Sequence edits in a minibinder against an HTH marR-type domain-containing protein

The target is an HTH marR-type domain-containing protein from the Terrabacteria group.

Target sequence: MKFTLDDSFGFILNRTNTKLKNELSQRFKEYNVTPEQWAVLNRLWEQDGITPKELSESIFKDKPNTNRILEKLQMKELIVRKPHPVDKRAYQIFLTERGWALREQLIPIVIQLLEELTEGIEEHKVIEMKILLNQIYKNIN

Starting binder sequence: GPFDEAIEDLERIIRILEELGGSPETIQKAKDLLEEVKEARDSGDPARQRRALILAEMFVLNQYFFPP

Here is the predicted structure of the unmutated complex.
């Protein structure tokens, strides 16, 4: 019986995830967008006008890390902060015109990468993989 | 057109998720979004139409691709 670490499920899972992250990061490099910034922007493209707390909860990151990412996006003029209409101590995050326009530049890149990664794999098998990975994750309390 | 494409994509994904026993929450979200795309198409409201198409596109991509 031959056993090597490169055949293990955990190794294959980790190297696949690493490749996906590296490919996305490389292709977003000319747009000066990191994978962390991509995650925040995705949430805001779905709905801006939310607080940093709401954002951190939705992307599963802690609040200090979320604030660090927001500062970088604001420096790039992709978002602005506006005073919360009710809570004087809070603010809401809005996309700028430039922030909305960036979506149209990045989405074709994501679609192309998805097509490359899943070449030769039937769509239902890709979706089944996602379902099975979620089940594996949920099996550990 | 883009509405027809979004509707076809959502209907295809709903069928696949139902056949594979996907999360009931995800399936319901897809069905709710499908209805919103149809209503937005018929609404004549460009802002509602744009938002519905963005949400549909993002939902479909999330079935195959992960943000880091």
């Amino acid at each position: 019986m031959k056993f090597t670490l490169d055949d293990s499920f955990g190794f294959i899972l980790n190297r696949t995830n690493t490749k996906l992250k590296n490919e996305l990061s490389q292709r977003f490099k000319e747009y000066n967008v990191t994978p962390e910034q991509w995650a925040v922007l995705n949430r805001l493209w779905e709905q801006d006008g939310i607080t940093p707390k709401e954002l951190s909860e939705s992307i599963f990151k802690d609040k200090p890390n979320t604030n660090r990412i927001l500062e970088k996006l604001q420096m790039k003029e992709l978002i602005v902060r506006k005073p919360h209409p009710v809570d004087k101590r809070a603010y809401q995050i809005f996309l700028t015109e430039r922030g909305w326009a960036l979506r149209e530049q990045l989405i074709p890149i994501v679609i192309q990468l998805l097509e490359e990664l899943t070449e030769g794999i039937e769509e239902h098998k890709v979706i089944e993989m996602k379902i099975l990975l979620n089940q594996i994750y949920k099996n550990i309390n | 057109g883009p509405f027809d494409e979004a509707i076809e994509d959502l209907e295809r994904i709903i069928r696949i998720l139902e056949e594979l026993g996907g999360s009931p929450e995800t399936i319901q979200k897809a069905k709710d979004l499908l209805e919103e795309v149809k209503e937005a198409r018929d609404s004549g409201d460009p802002a509602r139409q744009r938002r519905a198409l963005i949400l549909a596109e993002m939902f479909v991509l999330n079935q195959y691709f992960f943000p880091p």

All structures, and all judgments of whether an edit strengthens, weakens or preserves binding, are computed rather than measured.

The first candidate carries F65V in the binder's C-terminal loop and ranks lower than the starting design, which remains the reference. Phe65 has no stable target contact, whereas Val65 rests against target Leu114, and the backbone of binder Asn62 gains a hydrogen bond to target Lys130. These added contacts do not explain the decline.

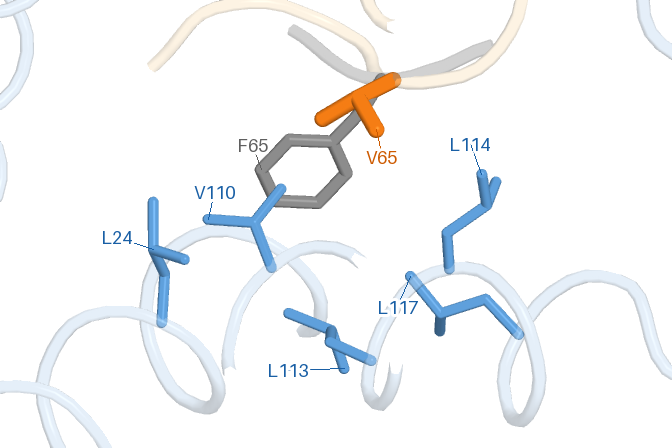
F65V near target Leu24, Val110, Leu114 and Leu117, with the old side chain gray, the new one orange and target residues blue. Only one of the repeated predictions is pictured each time, with dashes for its possible hydrogen bonds; the discussion ignores those that don't recur across predictions.

With R51D+L55V+P67A, predicted affinity falls. In binder helix 3, Arg51 hydrogen-bonds to the backbone of target Glu46 and Leu55 lies against the same residue; Asp51 loses its contact and Val55 only grazes it. Loop residue 67 is marginally engaged either way. A weaker hold on target Glu46 may outweigh a new contact between binder Met58 and target Ile107, although no edit is isolated.

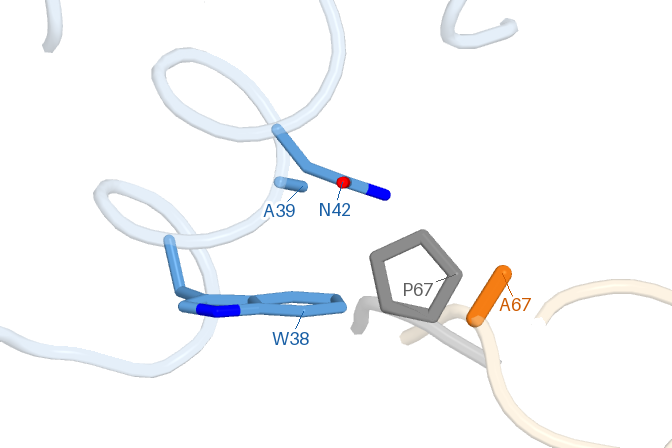
P67A beside target Trp38, Ala39 and Asn42.

Q63H, at the end of helix 3, is predicted to be severely damaging. Binder Gln63 hydrogen-bonds to target Lys130, but the histidine variant cannot be placed reliably on the target. The shorter, stiffer side chain may be unable to reproduce that bond.

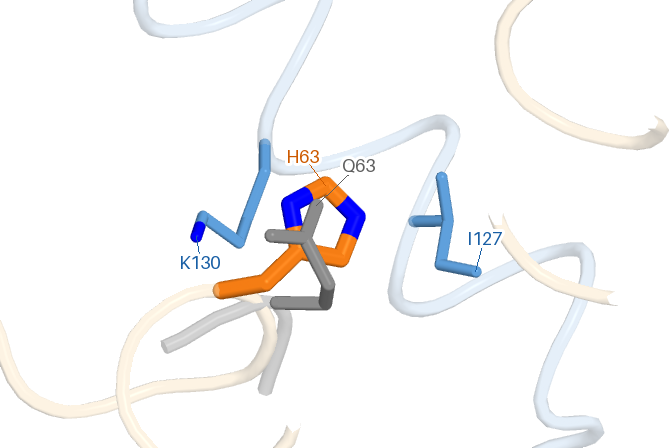
Q63H with target Ile127 and Lys130.

S23E+E57Q ranks higher and becomes the reference. In the loop after binder helix 1, Ser23 has no persistent partner, while Glu23 hydrogen-bonds to target Asn134 and forms a salt bridge with target Lys138. In helix 3, Gln57 replaces the salt bridge to target Arg103 with a hydrogen bond. The reach and charge of Glu23 offer a plausible explanation, but the two contributions cannot be separated.

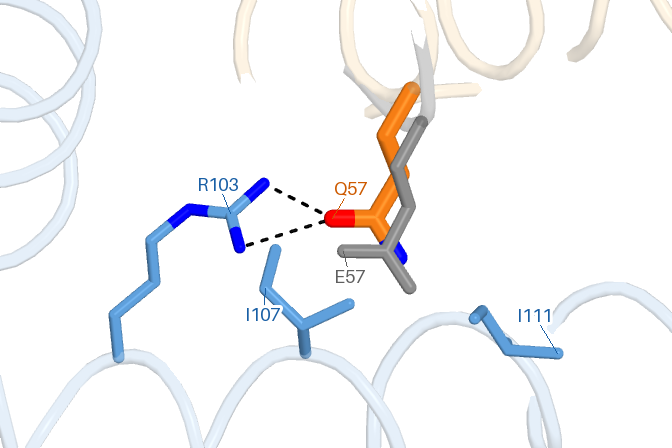
E57Q near target Arg103, Ile107 and Ile111.

Predicted affinity falls sharply with E23Q+Q63Y, and the model gives no dependable binding arrangement. Binder Gln23 lacks the charge that pairs with target Lys138, and Tyr63 puts a bulky ring where glutamine lightly touches target Ile127 and Lys130. Either change could contribute.

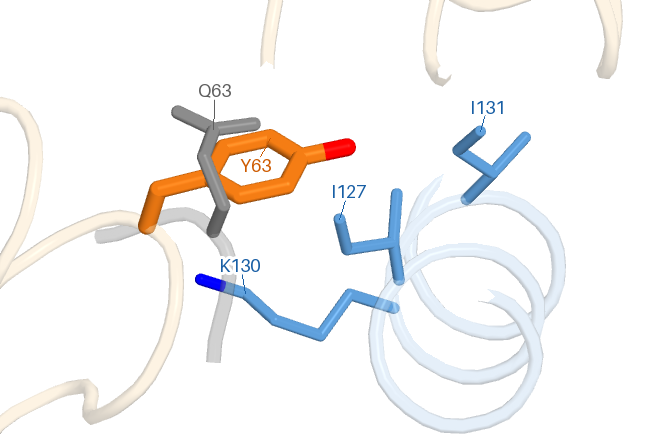
Q63Y alongside target Ile127, Lys130 and Ile131.

The helix 3 edit L61W ranks lower than the reference. Binder Leu61 and Trp61 both sit against target Ile107 and Ile111, so the contacts alone give no reason. This aliphatic patch may accommodate leucine more comfortably than a broad, rigid indole.

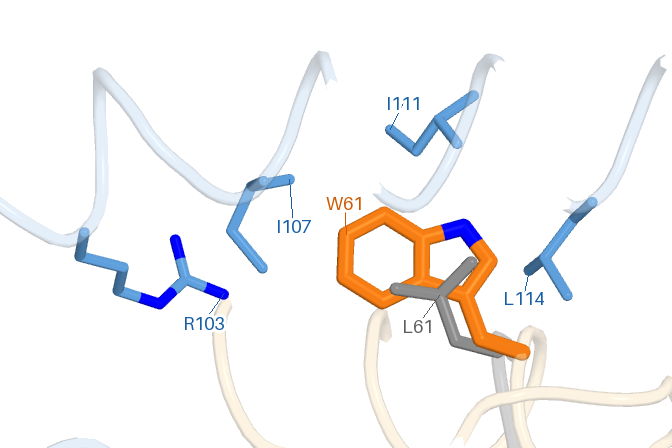
L61W among target Arg103, Ile107, Ile111 and Leu114.

E19Q+Q63M+F66D is predicted to be damaging. Binder position 19, in helix 1, stays unengaged, and Met63 only brushes target Lys130. In the terminal loop, Phe66 lies against target Trp38, Ile107 and Val110, whereas Asp66 instead forms a salt bridge with Lys130. Binder Phe65 gains contacts with target Leu20 and Val110, but binder Leu61 and Pro67 lose target Ile111 and Leu24, respectively. The new charge pair probably compensates poorly for the lost nonpolar burial.

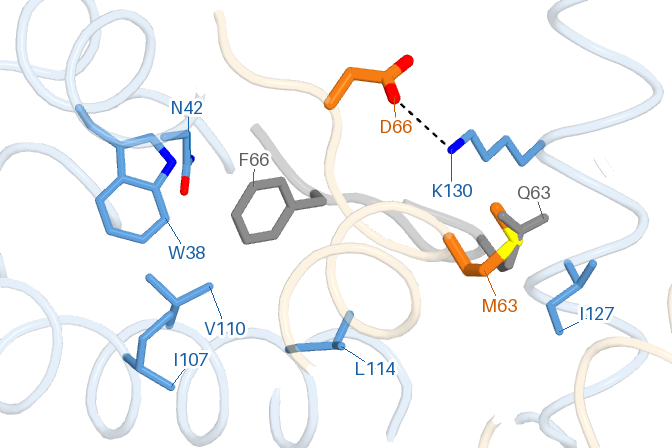
F66D and Q63M with target Trp38, Ile107, Val110, Ile127 and Lys130.

Predicted affinity rises with M58N, which is carried forward into the reference. In helix 3, Met58 simply leans on target Asn42, while Asn58 hydrogen-bonds to target Asn42, Glu46 and Arg103. An amide can both donate and accept hydrogen bonds, which appears to suit a site holding both an acid and a base. Binder Arg50 also gains contact with target Trp100, and binder Ile54 with target Glu46.

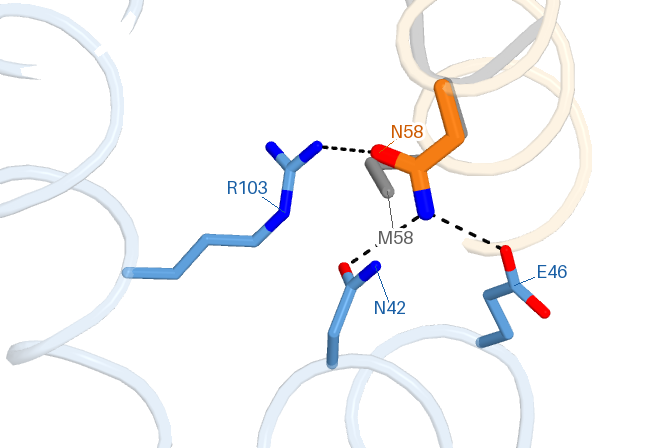
M58N with target Asn42, Glu46 and Arg103.

The loop candidate P67K ranks lower. In the current reference, binder Pro67 nestles against target Leu24, Trp38 and Val110; Lys67 gives these up and only skims target Asn42. A compact, nonpolar ring seems to fit this surface better than a flexible, charged chain, even though binder Ile54 picks up target Trp100 in the variant.

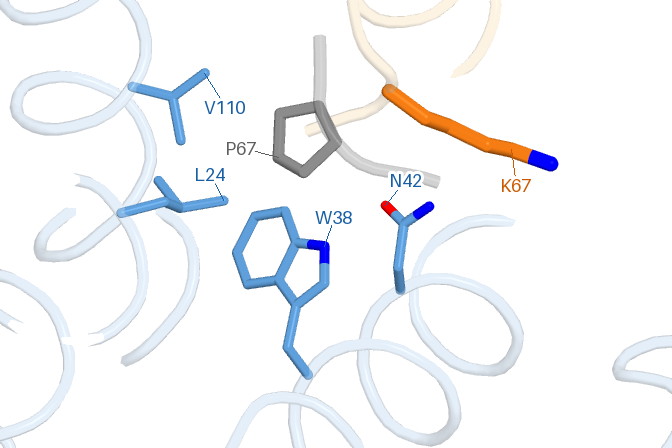
P67K near target Leu24, Trp38, Asn42 and Val110.

Y64L is predicted to be tolerated, ranking about level with the reference, and is not adopted at this stage. In the binder's terminal loop, Tyr64 hydrogen-bonds to target Glu123 and lies against it and Val126. Leu64 loses the bond but keeps both neighbors and adds target Leu114 and Ile127. Wider hydrophobic contact apparently offsets the missing hydroxyl.

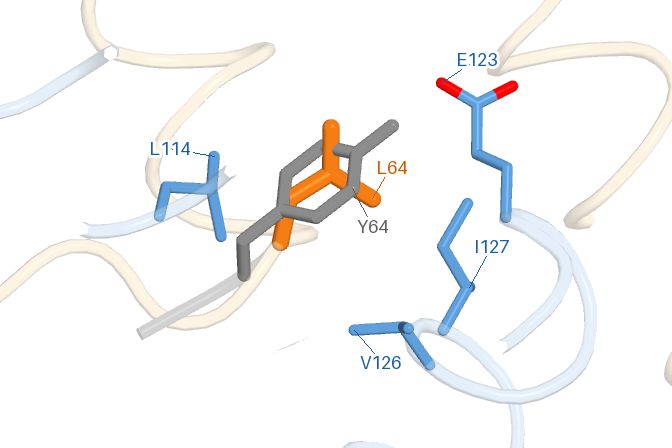
Y64L among target Leu114, Glu123, Val126 and Ile127.

With L61R, predicted affinity falls. The binder side chain shifts from target Ile111 to Leu114, bringing a charge onto a nonpolar surface. Binder Asn58 also loses its hydrogen bond to target Arg103, while binder Phe65 and Phe66 lose target Met129 and Trp38, respectively. A poor fit at position 61 thus seems to disturb its neighbors too.

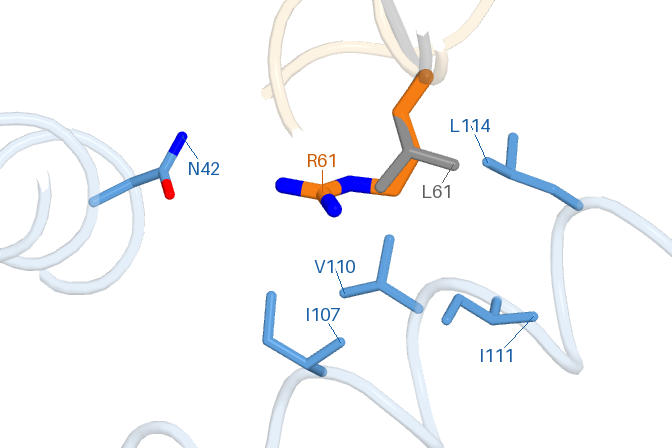
L61R beside target Ile107, Val110, Ile111 and Leu114.

R50L+N58T, both in helix 3, ranks far lower. Leu50 fails to keep the contact that Arg50 makes with target Trp100. Thr58 still hydrogen-bonds to target Arg103 and touches Glu46, but no longer bonds to Glu46 or Asn42. Other contacts rearrange, including a new salt bridge from binder Lys29 to target Glu46 and lost packing by binder Ile54, Phe65 and Phe66. Threonine may be too short to span the polar site, though either edit could drive the loss.

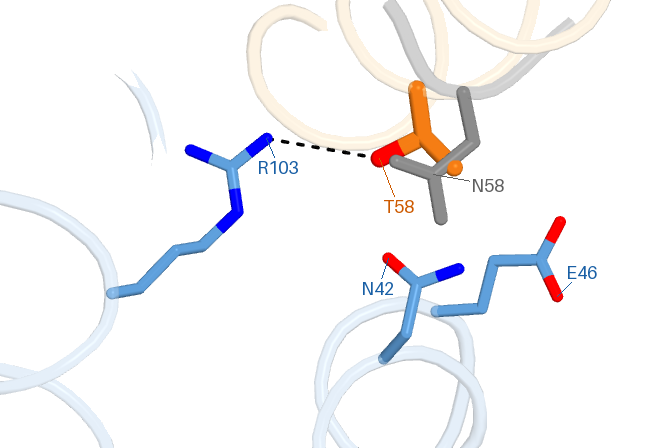
N58T with target Asn42, Glu46 and Arg103.

In binder helix 1, L20V is predicted to be damaging. Binder Leu20 reaches target Ile127, Glu128 and Ile131, while Val20 retains only Glu128. The shorter side chain probably leaves the isoleucines less covered. Farther away, binder Phe65 gains target Val126 and binder Pro67 loses target Trp38.

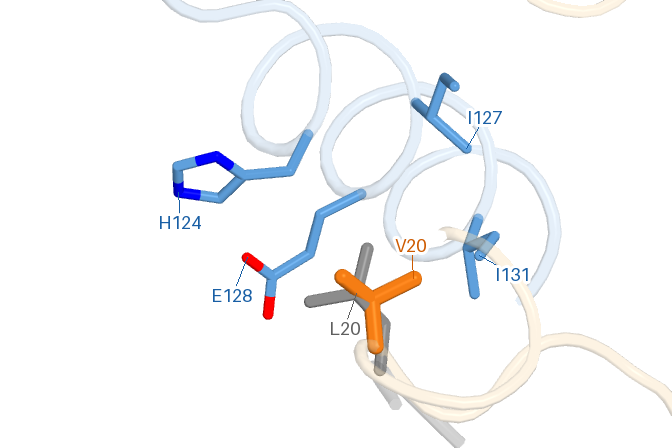
Binder L20V near target His124, Ile127, Glu128 and Ile131.

N62G+Y64L+F65I is predicted to be advantageous and becomes the reference. Binder position 62 remains in only glancing contact with target Lys130. Leu64 again lies against target Leu114, Glu123, Val126 and Ile127, and Ile65 keeps target Leu20 while exchanging Thr118 and Met129 for Leu114 and Val126. Binder Phe66 leaves target Trp38 and gains Leu24 and Leu113, binder Pro67 releases Leu24, and binder Gln63 settles against Lys130. The loop appears to fit the hydrophobic surface better as a unit. Because Y64L alone is neutral, the gain probably requires N62G, F65I or both.

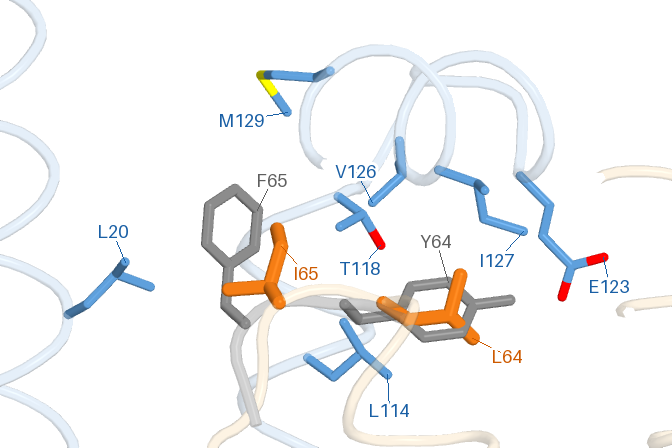
F65I and Y64L among target Leu20, Leu114, Thr118, Glu123, Val126, Ile127 and Met129.

Predicted affinity falls steeply for N58D+L61V. Binder Asp58 forms a salt bridge with target Arg103, but gives up the amide's hydrogen-bond network and places a negative charge close to target Glu46. Val61 rests on target Leu114, where Leu61 makes only light contacts along that helix. Binder Glu23 loses its bond to target Asn134 and binder Ile65 loses target Leu20, though binder Leu17 gains target Ile131. Repulsion from Glu46 is a likely contributor, but N58D is not tested alone.

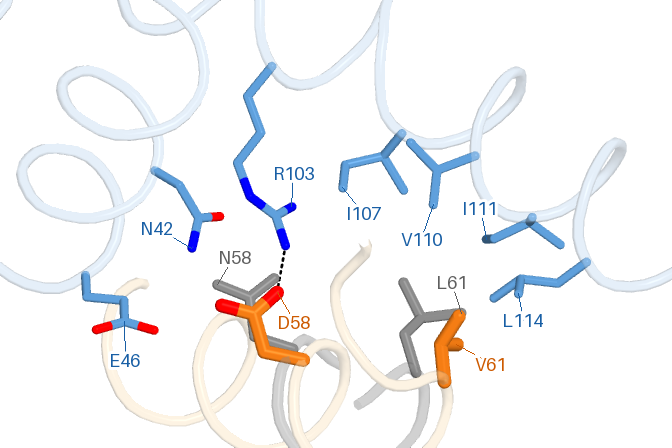
N58D and L61V with target Asn42, Glu46, Arg103, Ile111 and Leu114.

R12K+L61M+G62R ranks lower, leaving the reference unchanged. In binder helix 1, Lys12 preserves the salt bridge to target Glu123 without the packing that arginine provides. Met61 only grazes target Ile107 and Ile111, and Arg62 adds a salt bridge to target Glu46. Binder Phe66, however, loses target Leu114 and Leu117, suggesting that the added charge pair does not make up for looser hydrophobic contact.

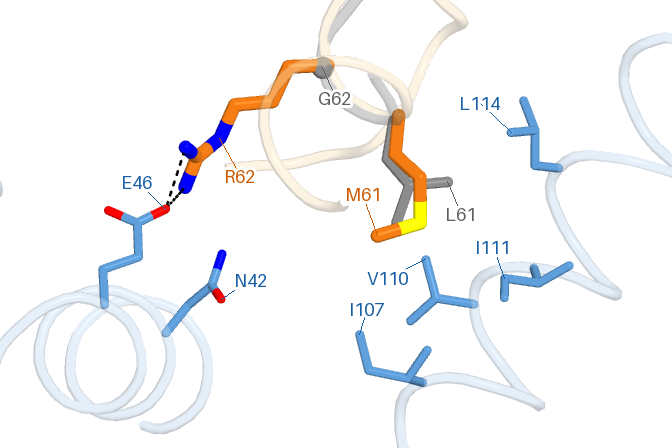
L61M and G62R near target Asn42, Glu46, Ile107, Ile111 and Leu114.

The best design overall carries S23E+E57Q+M58N+N62G+Y64L+F65I. It ranks far higher than the starting design, and its interface is predicted with confidence.

Final binder sequence: GPFDEAIEDLERIIRILEELGGEPETIQKAKDLLEEVKEARDSGDPARQRRALILAQNFVLGQLIFPP

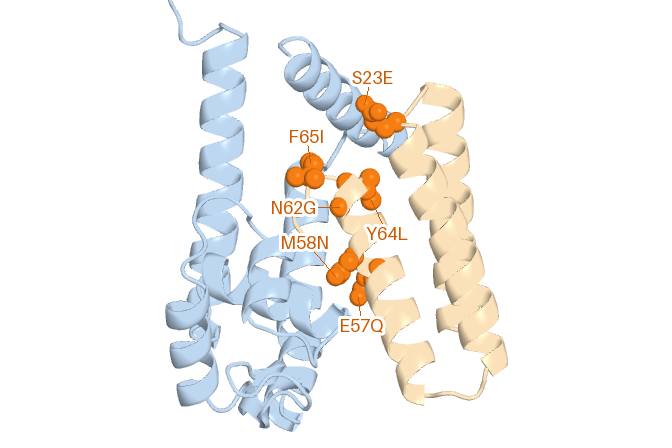
The final complex, with the target pale blue, the binder pale orange and side chains that differ from the start as orange spheres.

The predictions favor a binder that meets the target's polar site with neutral amides. Asparagine is the best residue tried at binder position 58, linking target Asn42, Glu46 and Arg103, and binder Gln57 also bonds to Arg103. Around them, binder Arg50 covers target Trp100, while binder Arg51, Ile54 and Leu55 gather at target Glu46. Glutamine is favored at position 63, beside target Lys130, and leucine at position 61, despite its light contacts.

The target's hydrophobic surface, including Leu20, Leu24, Val110, Leu114 and Val126, is best matched in the models by nonpolar loop residues: binder Leu64, Ile65 and Phe66, with Gly62 before them and Pro67 after. In helix 1, binder Ile16 and Leu20 supply aliphatic chains that reach target Ile127. Complementary charges flank them, with binder Arg12 facing target Glu123 and binder Glu23 facing target Lys138.

The predictions disfavor valine at binder position 20 or 65, tryptophan or arginine at 61, histidine at 63 and lysine at 67. Combined edits also argue, less directly, against aspartate or threonine at 58, tyrosine at 63 and aspartate at 51 or 66. Candidates that gain a salt bridge while losing hydrophobic packing at position 66 consistently rank lower.